Reshaping a Minibinder for RuvA

The target is the Holliday junction branch migration complex subunit RuvA from a Tissierellia bacterium, possibly just one domain of it: MIAFIRGKIVEIGQDHVVIDKAGIGLQVYLNQRDLAGFDEEEATIFTELIVREEELSLYGFLEPMDREIFQRLQRVSGIGVKTALGILSIYSGQEIINFIIEENQVLLTKAPGIGKKTASRMILELKDSFIKDYGLMDLVKDEGSEARQELHEALLSLGYGGGEIARASKELDLELPLEQLLRLALSRLVK

The starting design is a helical minibinder of 63 residues: NPKKKKKIMKFFLKQVREMIKQYKKNGLTEESLAFINEFGEAAEKLFGKEAYDEFLKIKEEVL

Backbone model:
């Protein structure tokens, strides 16, 4: 699995960019929200390789949380690649997490291709795991812990999921320097 | 759907072969070889050890 691609942007199309990876141009599909704000000459794009009959495609995201949520959305019955990308075209991964945990069907149904039945299935199939995996992020913000928030943001930027981060960060001494917190959390994640 | 999975695997490996040929034509680097190897890891994760072994054969044949 290719986690990210770093390189120079050589083309910006209507639904993709072409990134120069070590001398080969790779077409990477982006959602419209990321494309609309895209103006970088060089980028790190978090990618998902989609492999199916007669298709080998790269889908990309400027934020690692969006890639993670793209993967999670596709596990819901009735949500495929195009629908998941469409949801992320109007909502960030964090917004989607919040709407699922809050059971906000109204906002979920505003996404293209998402009706009431699909929004209900998203909540039913994702809420418990999203609370487990991402619920600590709200607790960290509410408690005002800068060290925990900094650790969480650092591990997210490295491509880890919120649930992994919560488990790896459990019971760490938050008075430790961030570098040591990172080393301890990473040792739990990289077995 | 084992028959469908095999067709997908063969298409994947065919595309990987073409990518490896292109990198070789442009001149291999540590970066391009590392990127090629990511597709070996993808082959194993998606299709199992048999696909990884076939990826290794493709590398040996092309490189």
């Amino acid at each position: 699995m290719i986690a990210f691609i770093r390189g120079k942007i050589v083309e910006i199309g209507q639904d993709h960019v072409v990134i120069d990876k070590a001398g080969i141009g790779l077409q990477v599909y982006l959602n419209q929200r990321d494309l609309a704000g895209f103006d970088e000459e060089e980028a790190t794009i978090f990618t998902e390789l989609i492999v199916r009959e007669e298709e080998l495609s790269l889908y990309g995201f400027l934020e690692p949380m969006d890639r993670e949520i793209f993967q999670r959305l596709q596990r819901v019955s009735g949500i495929g690649v195009k629908t998941a990308l469409g949801i992320l075209s109007i909502y960030s991964g964090q917004e989607i997490i919040n709407f699922i945990i809050e059971e906000n069907q109204v906002l979920l149904t505003k996404a293209p291709g998402i009706g009431k039945k699909t929004a209900s299935r998203m909540i039913l199939e994702l809420k418990d795991s999203f609370i487990k995996d991402y619920g600590l992020m709200d607790l960290v913000k509410d408690e005002g812990s800068e060290a925990r928030q900094e650790l969480h943001e650092a591990l997210l930027s490295l491509g880890y999921g919120g649930g992994e981060i919560a488990r790896a960060s459990k019971e760490l001494d938050l008075e430790l320097p961030l570098e040591q917190l990172l080393r301890l959390a990473l040792s739990r994640l990289v077995k | 759907n084992p028959k469908k999975k095999k067709k997908i695997m063969k298409f994947f490996l065919k595309q990987v072969r073409e990518m490896i040929k292109q990198y070789k034509k442009n001149g291999l680097t540590e970066e391009s070889l590392a990127f090629i190897n990511e597709f070996g890891e993808a082959a194993e994760k998606l299709f199992g050890k048999e696909a990884y072994d076939e990826f290794l054969k493709i590398k040996e044949e092309v490189l």

The site on the target is made of strands and loops. The strands supply hydrophobic side chains, Ile5, Ile24, Leu26, Leu49, Val51 and Leu56, alongside charged Lys21, Arg52 and Glu55. The target's loops add Met1, Ile2, Ala22, Gly23 and the acidic pair Glu53 and Glu54. The binder meets this surface with its first two helices.

All structures and outcomes here are computed, and none has been checked by experiment. A script chooses the edits, always in the binder, and each variant is built on and compared with the current lead, the best design so far.

What happens when the starting design takes F12W and K45R?

Prediction: The variant ranks far lower. In the lead, Phe12 on helix 1 rests against target Val51 and Leu56, and Lys45 on helix 2 lies against target Met1. The variant cannot be placed reliably on the target. Both edits keep their chemical class but add bulk, so crowding is possible at either position.

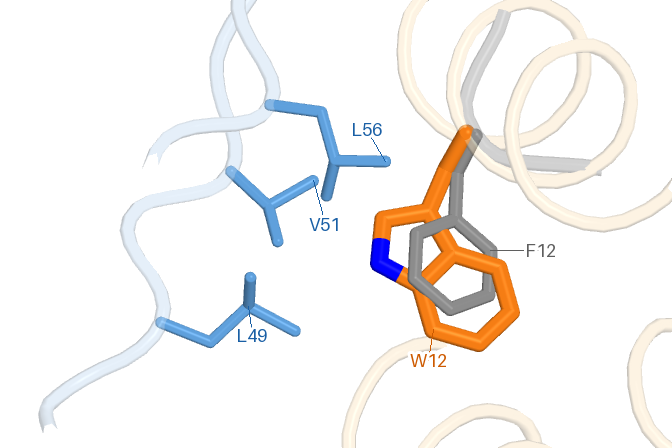
F12W beside target Leu49, Val51 and Leu56, with the old side chain in gray, the new one in orange and the target's residues in blue. Here and below, any dashes link polar atoms that lie close in one sampled model; only those that persist from model to model count as bonds in the text.

How does F12W fare with Q15I?

Prediction: This is a large predicted loss. Binder Phe12 and Gln15, a helical turn apart, both contact target Leu56 in the lead, and no dependable complex emerges after the edits. Tryptophan at position 12 is common to both losses, which suggests a preference for the smaller ring without proving it.

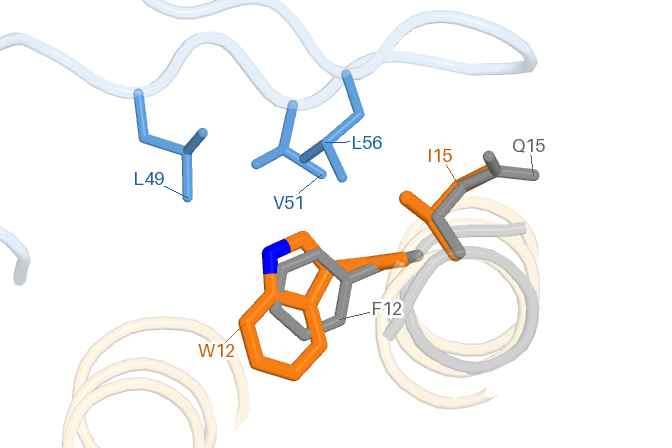
F12W and Q15I near target Leu49, Val51 and Leu56.

What do I8W and A42M do together?

Prediction: Predicted affinity decreases sharply. Ile8 on helix 1 originally sits against target Val51, Arg52 and Glu53, while Ala42 on helix 2 grazes target Met1 and Leu49. With both enlarged, the binder's placement becomes uncertain, perhaps because one of them no longer has room.

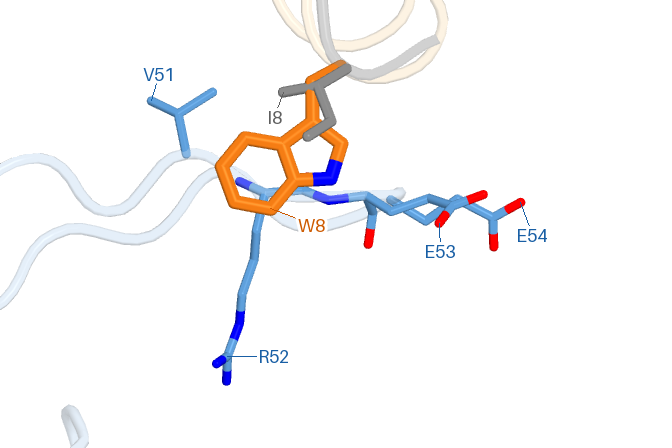
I8W, overlaid on the earlier design's pose, with target Val51, Arg52, Glu53 and Glu54.

What about K7L with F39I?

Prediction: The pair ranks far below the lead, with no trustworthy binding geometry. Lys7 on helix 1 only brushes target Glu53 in the lead, whereas Phe39 on helix 2 presses against target Ile2. Isoleucine may lack the ring's reach, though losing a positive charge near a glutamate could also matter.

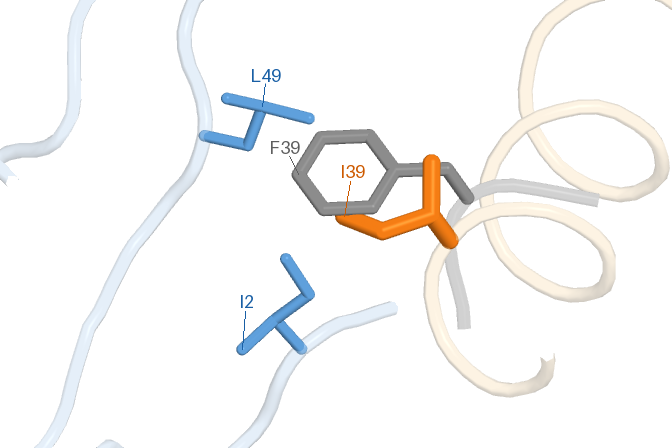
F39I with target Ile2 and Leu49.

Where do F11K and E41Y leave the design?

Prediction: It ranks much lower. Phe11 on helix 1 lies along target Glu54 and Glu55 in the lead, and Glu41 on helix 2 skims target Met1. Lysine would seem to suit those acids, yet the variant has no reliable placement. The ring's broad surface may be worth more than a charge, or the new tyrosine may interfere.

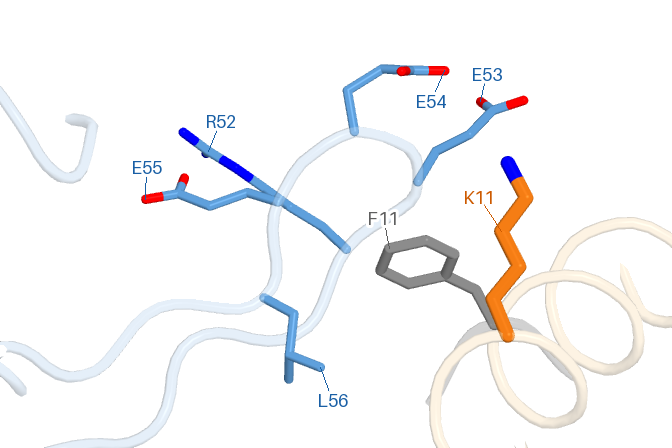
F11K among target Arg52, Glu53, Glu54, Glu55 and Leu56.

What follows from I8G and Y23F?

Prediction: A large predicted loss follows, leaving the complex uncertain. In the lead, Tyr23 on helix 1 hydrogen bonds to the backbone of target Lys21 and contacts target Ala22 and Ile24. Phenylalanine lacks the hydroxyl for that bond. Glycine, meanwhile, removes the side chain facing target Val51 to Glu53 and may loosen the helix.

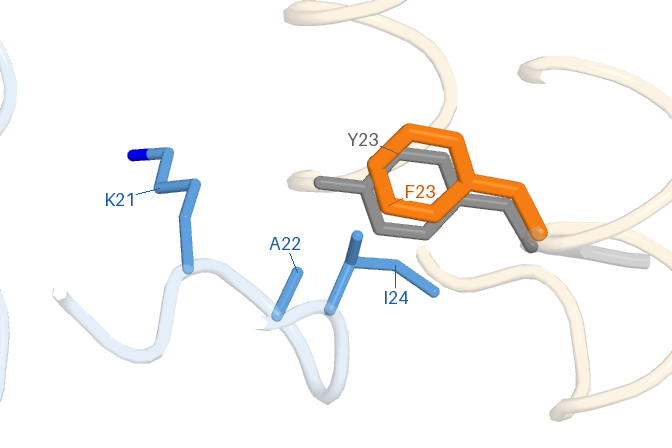
Y23F beside target Lys21, Ala22 and Ile24.

How does the design respond to F35Y and F39Y?

Prediction: Its predicted affinity decreases steeply. Phe35 on helix 2 nestles among target Ile2, Ile5, Lys21 and Leu26 in the lead, with binder Phe39 also reaching Ile2. Each edit adds a hydroxyl that could be costly to bury, but the variant's structure is too uncertain to confirm this.

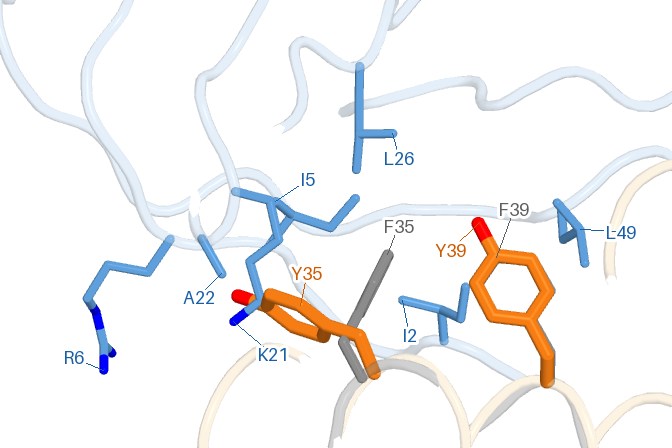
F35Y and F39Y, overlaid on the earlier design's pose, with target Ile2, Ile5, Arg6, Lys21, Ala22, Leu26 and Leu49.

And Y23L combined with F35H?

Prediction: This variant ranks far lower and finds no convincing position on the target. Leucine cannot make binder Tyr23's hydrogen bond to target Lys21, and histidine offers a smaller, more polar ring to target Ile2, Ile5 and Leu26. Either change could account for the result.

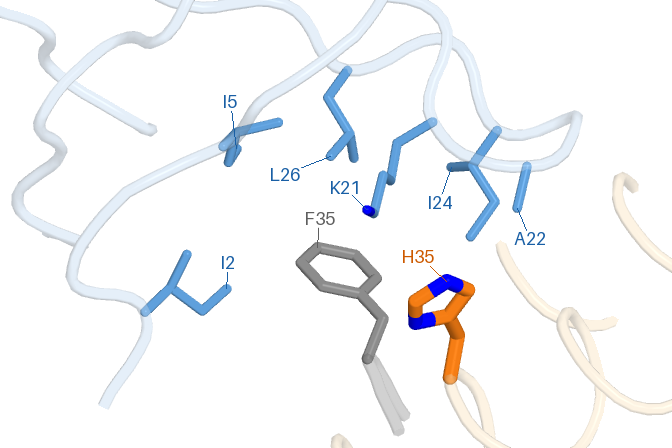
F35H with target Ile2, Ile5, Lys21, Ala22, Ile24 and Leu26.

What if F11K is paired with F39L?

Prediction: The predicted loss is again large, and the binding arrangement is unresolved. The binder gives up the rings facing target Glu54 and Glu55 on one side and target Ile2 on the other. As before, aromatic surface seems useful at these positions, although neither edit is tested alone.

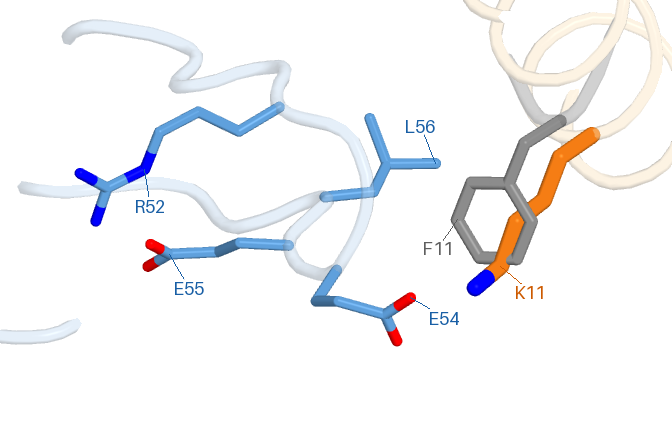
F11K near target Arg52, Glu54, Glu55 and Leu56.

What comes of Q22E and E31Q?

Prediction: The variant ranks lower. On helix 1, Glu22 makes fuller contact with target Ile24 than glutamine does, while on helix 2, Gln31 keeps only a trace of Glu31's contact with target Ala22. Setting a charge against a hydrophobic side chain may be poor compensation for that weakened contact.

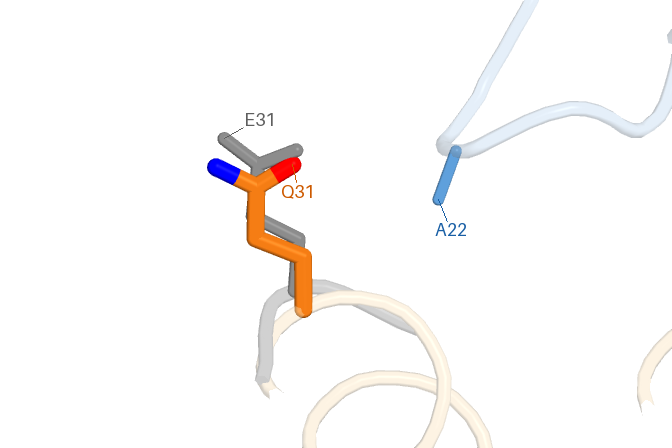
E31Q next to target Ala22.

How do Q22D and L46F compare with the current lead?

Prediction: They rank about level, so the starting design stays. Phe46 on helix 2 keeps leucine's contact with target Val51 and adds target Met1. Asp22, like glutamine, hardly reaches target Ile24. Binder Asn26 loses its hydrogen bond to the backbone of target Gly23 and instead leans on Gly23 and Ile24, so gains and losses may cancel.

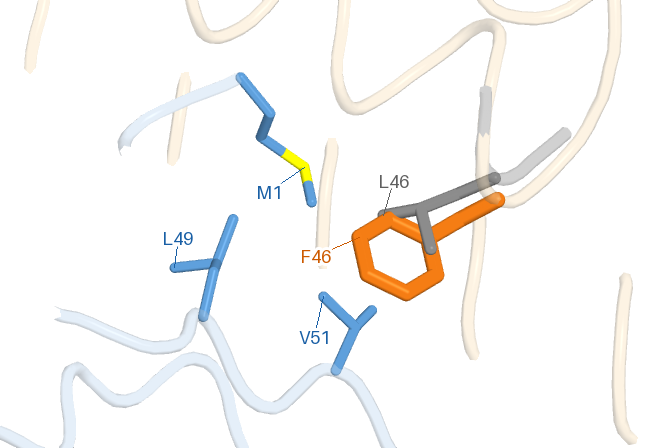
L46F with target Met1, Leu49 and Val51.

What does L46F do alongside A51G?

Prediction: The variant ranks higher, and both edits pass into the current lead. Phe46 again spans target Met1 and Val51, a hydrophobic surface that plausibly suits the larger ring. This time binder Asn26 keeps its hydrogen bond, and binder Glu41 gains one to the backbone of target Met1. Position 51 on helix 3 has no lasting target contact as alanine or glycine, so contacts do not explain any part it plays.

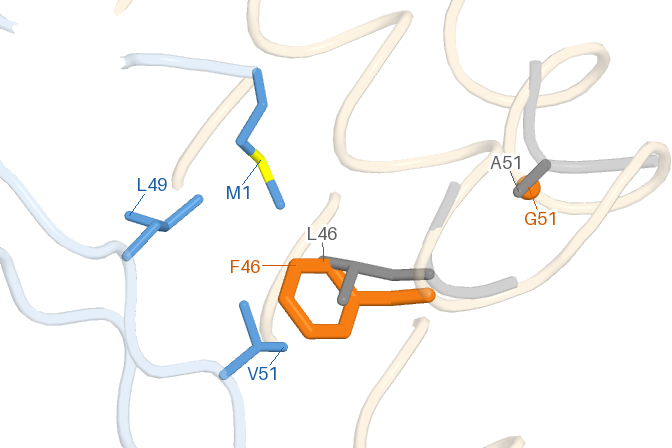
L46F and A51G, shown with target Met1, Leu49 and Val51.

What is the effect of K4N and F35D?

Prediction: Predicted affinity decreases greatly, and the binder has no well-defined placement. Lys4 on helix 1 makes only glancing contact with target Glu53 in the lead. The likelier culprit is Asp35, which would put a short, charged side chain where the ring covers target Ile2, Ile5 and Leu26.

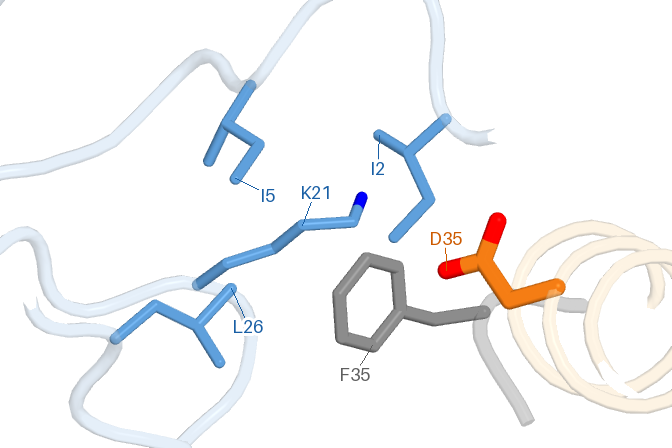
F35D among target Ile2, Ile5, Lys21 and Leu26.

How about I8A together with Q15K?

Prediction: This is a predicted gain, and the variant becomes the current lead. Ala8 keeps contact with target Arg52 but lets go of Val51 and Glu53, while Lys15 retains glutamine's contact with target Leu56. Binder Lys4 now settles against target Glu53, and binder Phe11 extends to target Glu53 and Leu56. In exchange, binder Lys7 loses a salt bridge to target Glu53, and binder Phe39 loses contact with target Leu49. Small, helix-friendly alanine may let helix 1 seat differently, and lysine may suit the acidic neighborhood, but their effects cannot be separated.

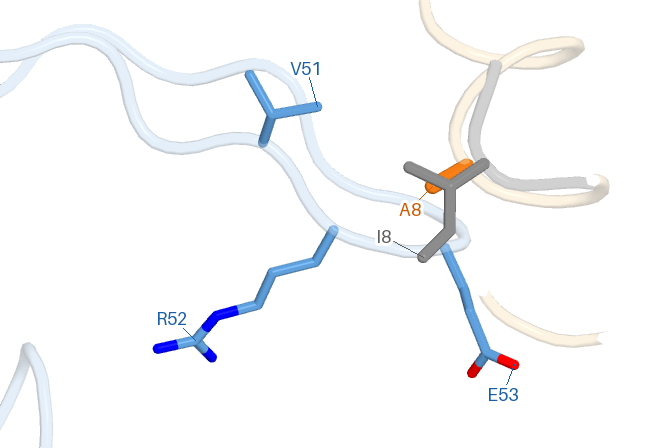
I8A beside target Val51, Arg52 and Glu53.

What changes with A8F and K45R?

Prediction: The variant ranks far lower. Phe8 adds target Glu53 to alanine's contact with Arg52, and Arg45 meets target Met1 as lysine does. However, the contacts just gained by binder Lys4 and Phe11 disappear. The ring may be displacing its neighbors, although K45R also features in an earlier large loss and could share the blame.

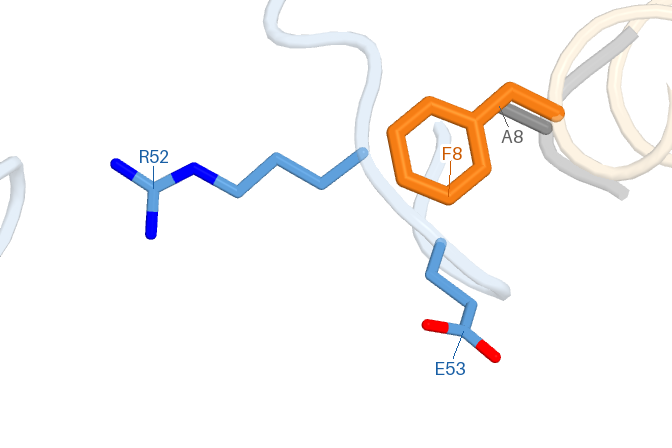
A8F with target Arg52 and Glu53.

Where does a variant with F39W and E41R land?

Prediction: Predicted affinity increases, and both edits are carried forward. Trp39 keeps phenylalanine's contact with target Ile2 and also reaches Leu49 and Leu56. Arg41 gives up the backbone hydrogen bond to target Met1 and only grazes it. Binder Phe46 shifts from target Met1 to Leu49, and binder Glu38 loses contact with target Ile2. Tryptophan's wider hydrophobic coverage plausibly outweighs these losses, though arginine may contribute too.

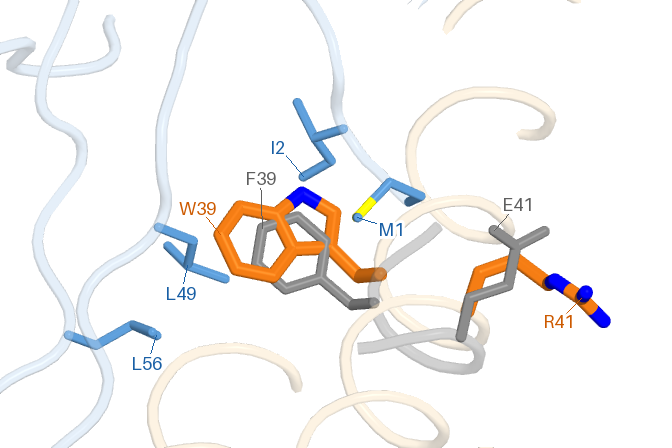
F39W and E41R near target Met1, Ile2, Leu49 and Leu56.

What do A8Y and F35R bring?

Prediction: They bring a large predicted loss, with no credible bound arrangement. Tyrosine adds bulk where Ala8 meets target Arg52. Arginine would carry a positive charge into Phe35's largely hydrophobic surroundings, close to the target's positive Lys21. Both are plausible sources of trouble.

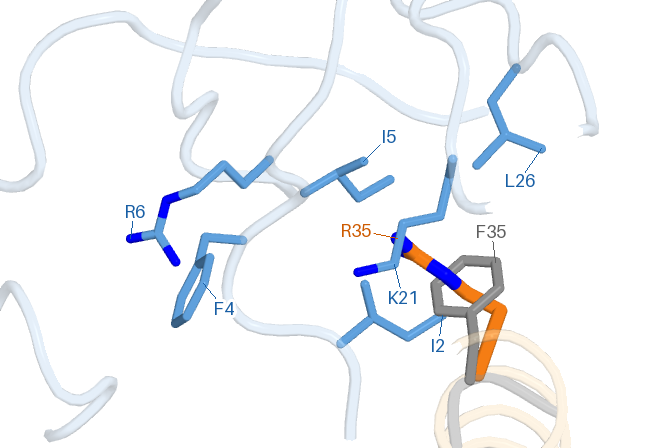
F35R, overlaid on the earlier design's pose, with target Ile2, Phe4, Ile5, Arg6, Lys21 and Leu26.

How do E31M and F35Q fare?

Prediction: They rank far below the current lead, and the complex cannot be modelled with confidence. In the lead, binder Glu31 forms a salt bridge with target Lys21 and touches target Ala22. Methionine cannot supply that charge, and polar glutamine is probably a poor substitute for the ring against target Ile2, Ile5 and Leu26.

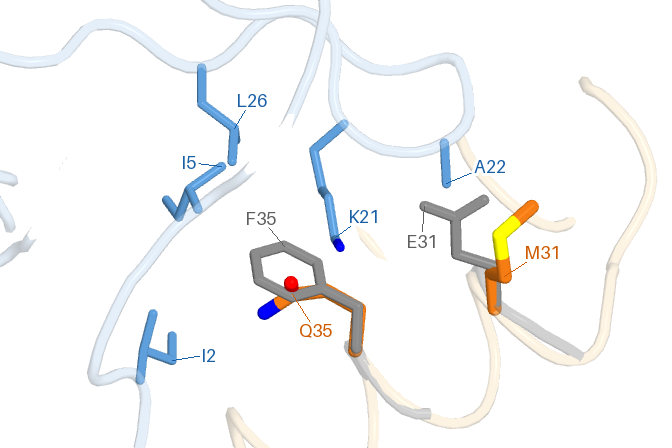
F35Q and E31M, overlaid on the earlier design's pose, with target Ile2, Ile5, Lys21, Ala22 and Leu26.

The best design overall carries I8A, Q15K, F39W, E41R, L46F and A51G. It ranks far higher than the start, and its interface is predicted with confidence.

Its sequence is: NPKKKKKAMKFFLKKVREMIKQYKKNGLTEESLAFINEWGRAAEKFFGKEGYDEFLKIKEEVL

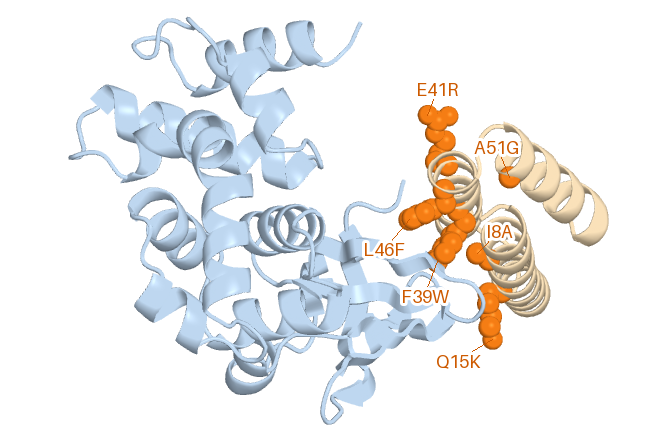
The whole final complex, with the target in pale blue, the binder in pale orange and the side chains that differ from the start as orange spheres.

For this target, the predictions favor an aromatic binding face. On binder helix 2, Phe35 covers target Ile2, Ile5, Lys21 and Leu26, and Trp39 bridges target Ile2, Leu49 and Leu56. Binder Phe46 and Phe47 meet target Val51, with Phe46 also reaching Leu49. On helix 1, Phe12 covers target Val51 and Leu56, while Phe11 lies along target Glu53 to Leu56.

Around those rings, the favored design uses polar side chains with specific partners. Binder Tyr23 and Asn26 hydrogen bond to the target backbone at Lys21 and Gly23, and binder Glu31 pairs with target Lys21. Lysines at binder positions 4 and 7 lie against target Glu53, and those at 15 and 45 against target Leu56 and Met1. Position 8 does best with a small alanine, at least in the company of Lys15.

Because the edits come in pairs, the cautions are inferences. The predictions argue most consistently against polar or charged replacements for binder Phe35. They also disfavor variants with glycine or a bulky ring at position 8, lysine at 11, tryptophan at 12, arginine at 45, an aliphatic side chain at 39, or the loss of Tyr23's hydroxyl or Glu31's charge.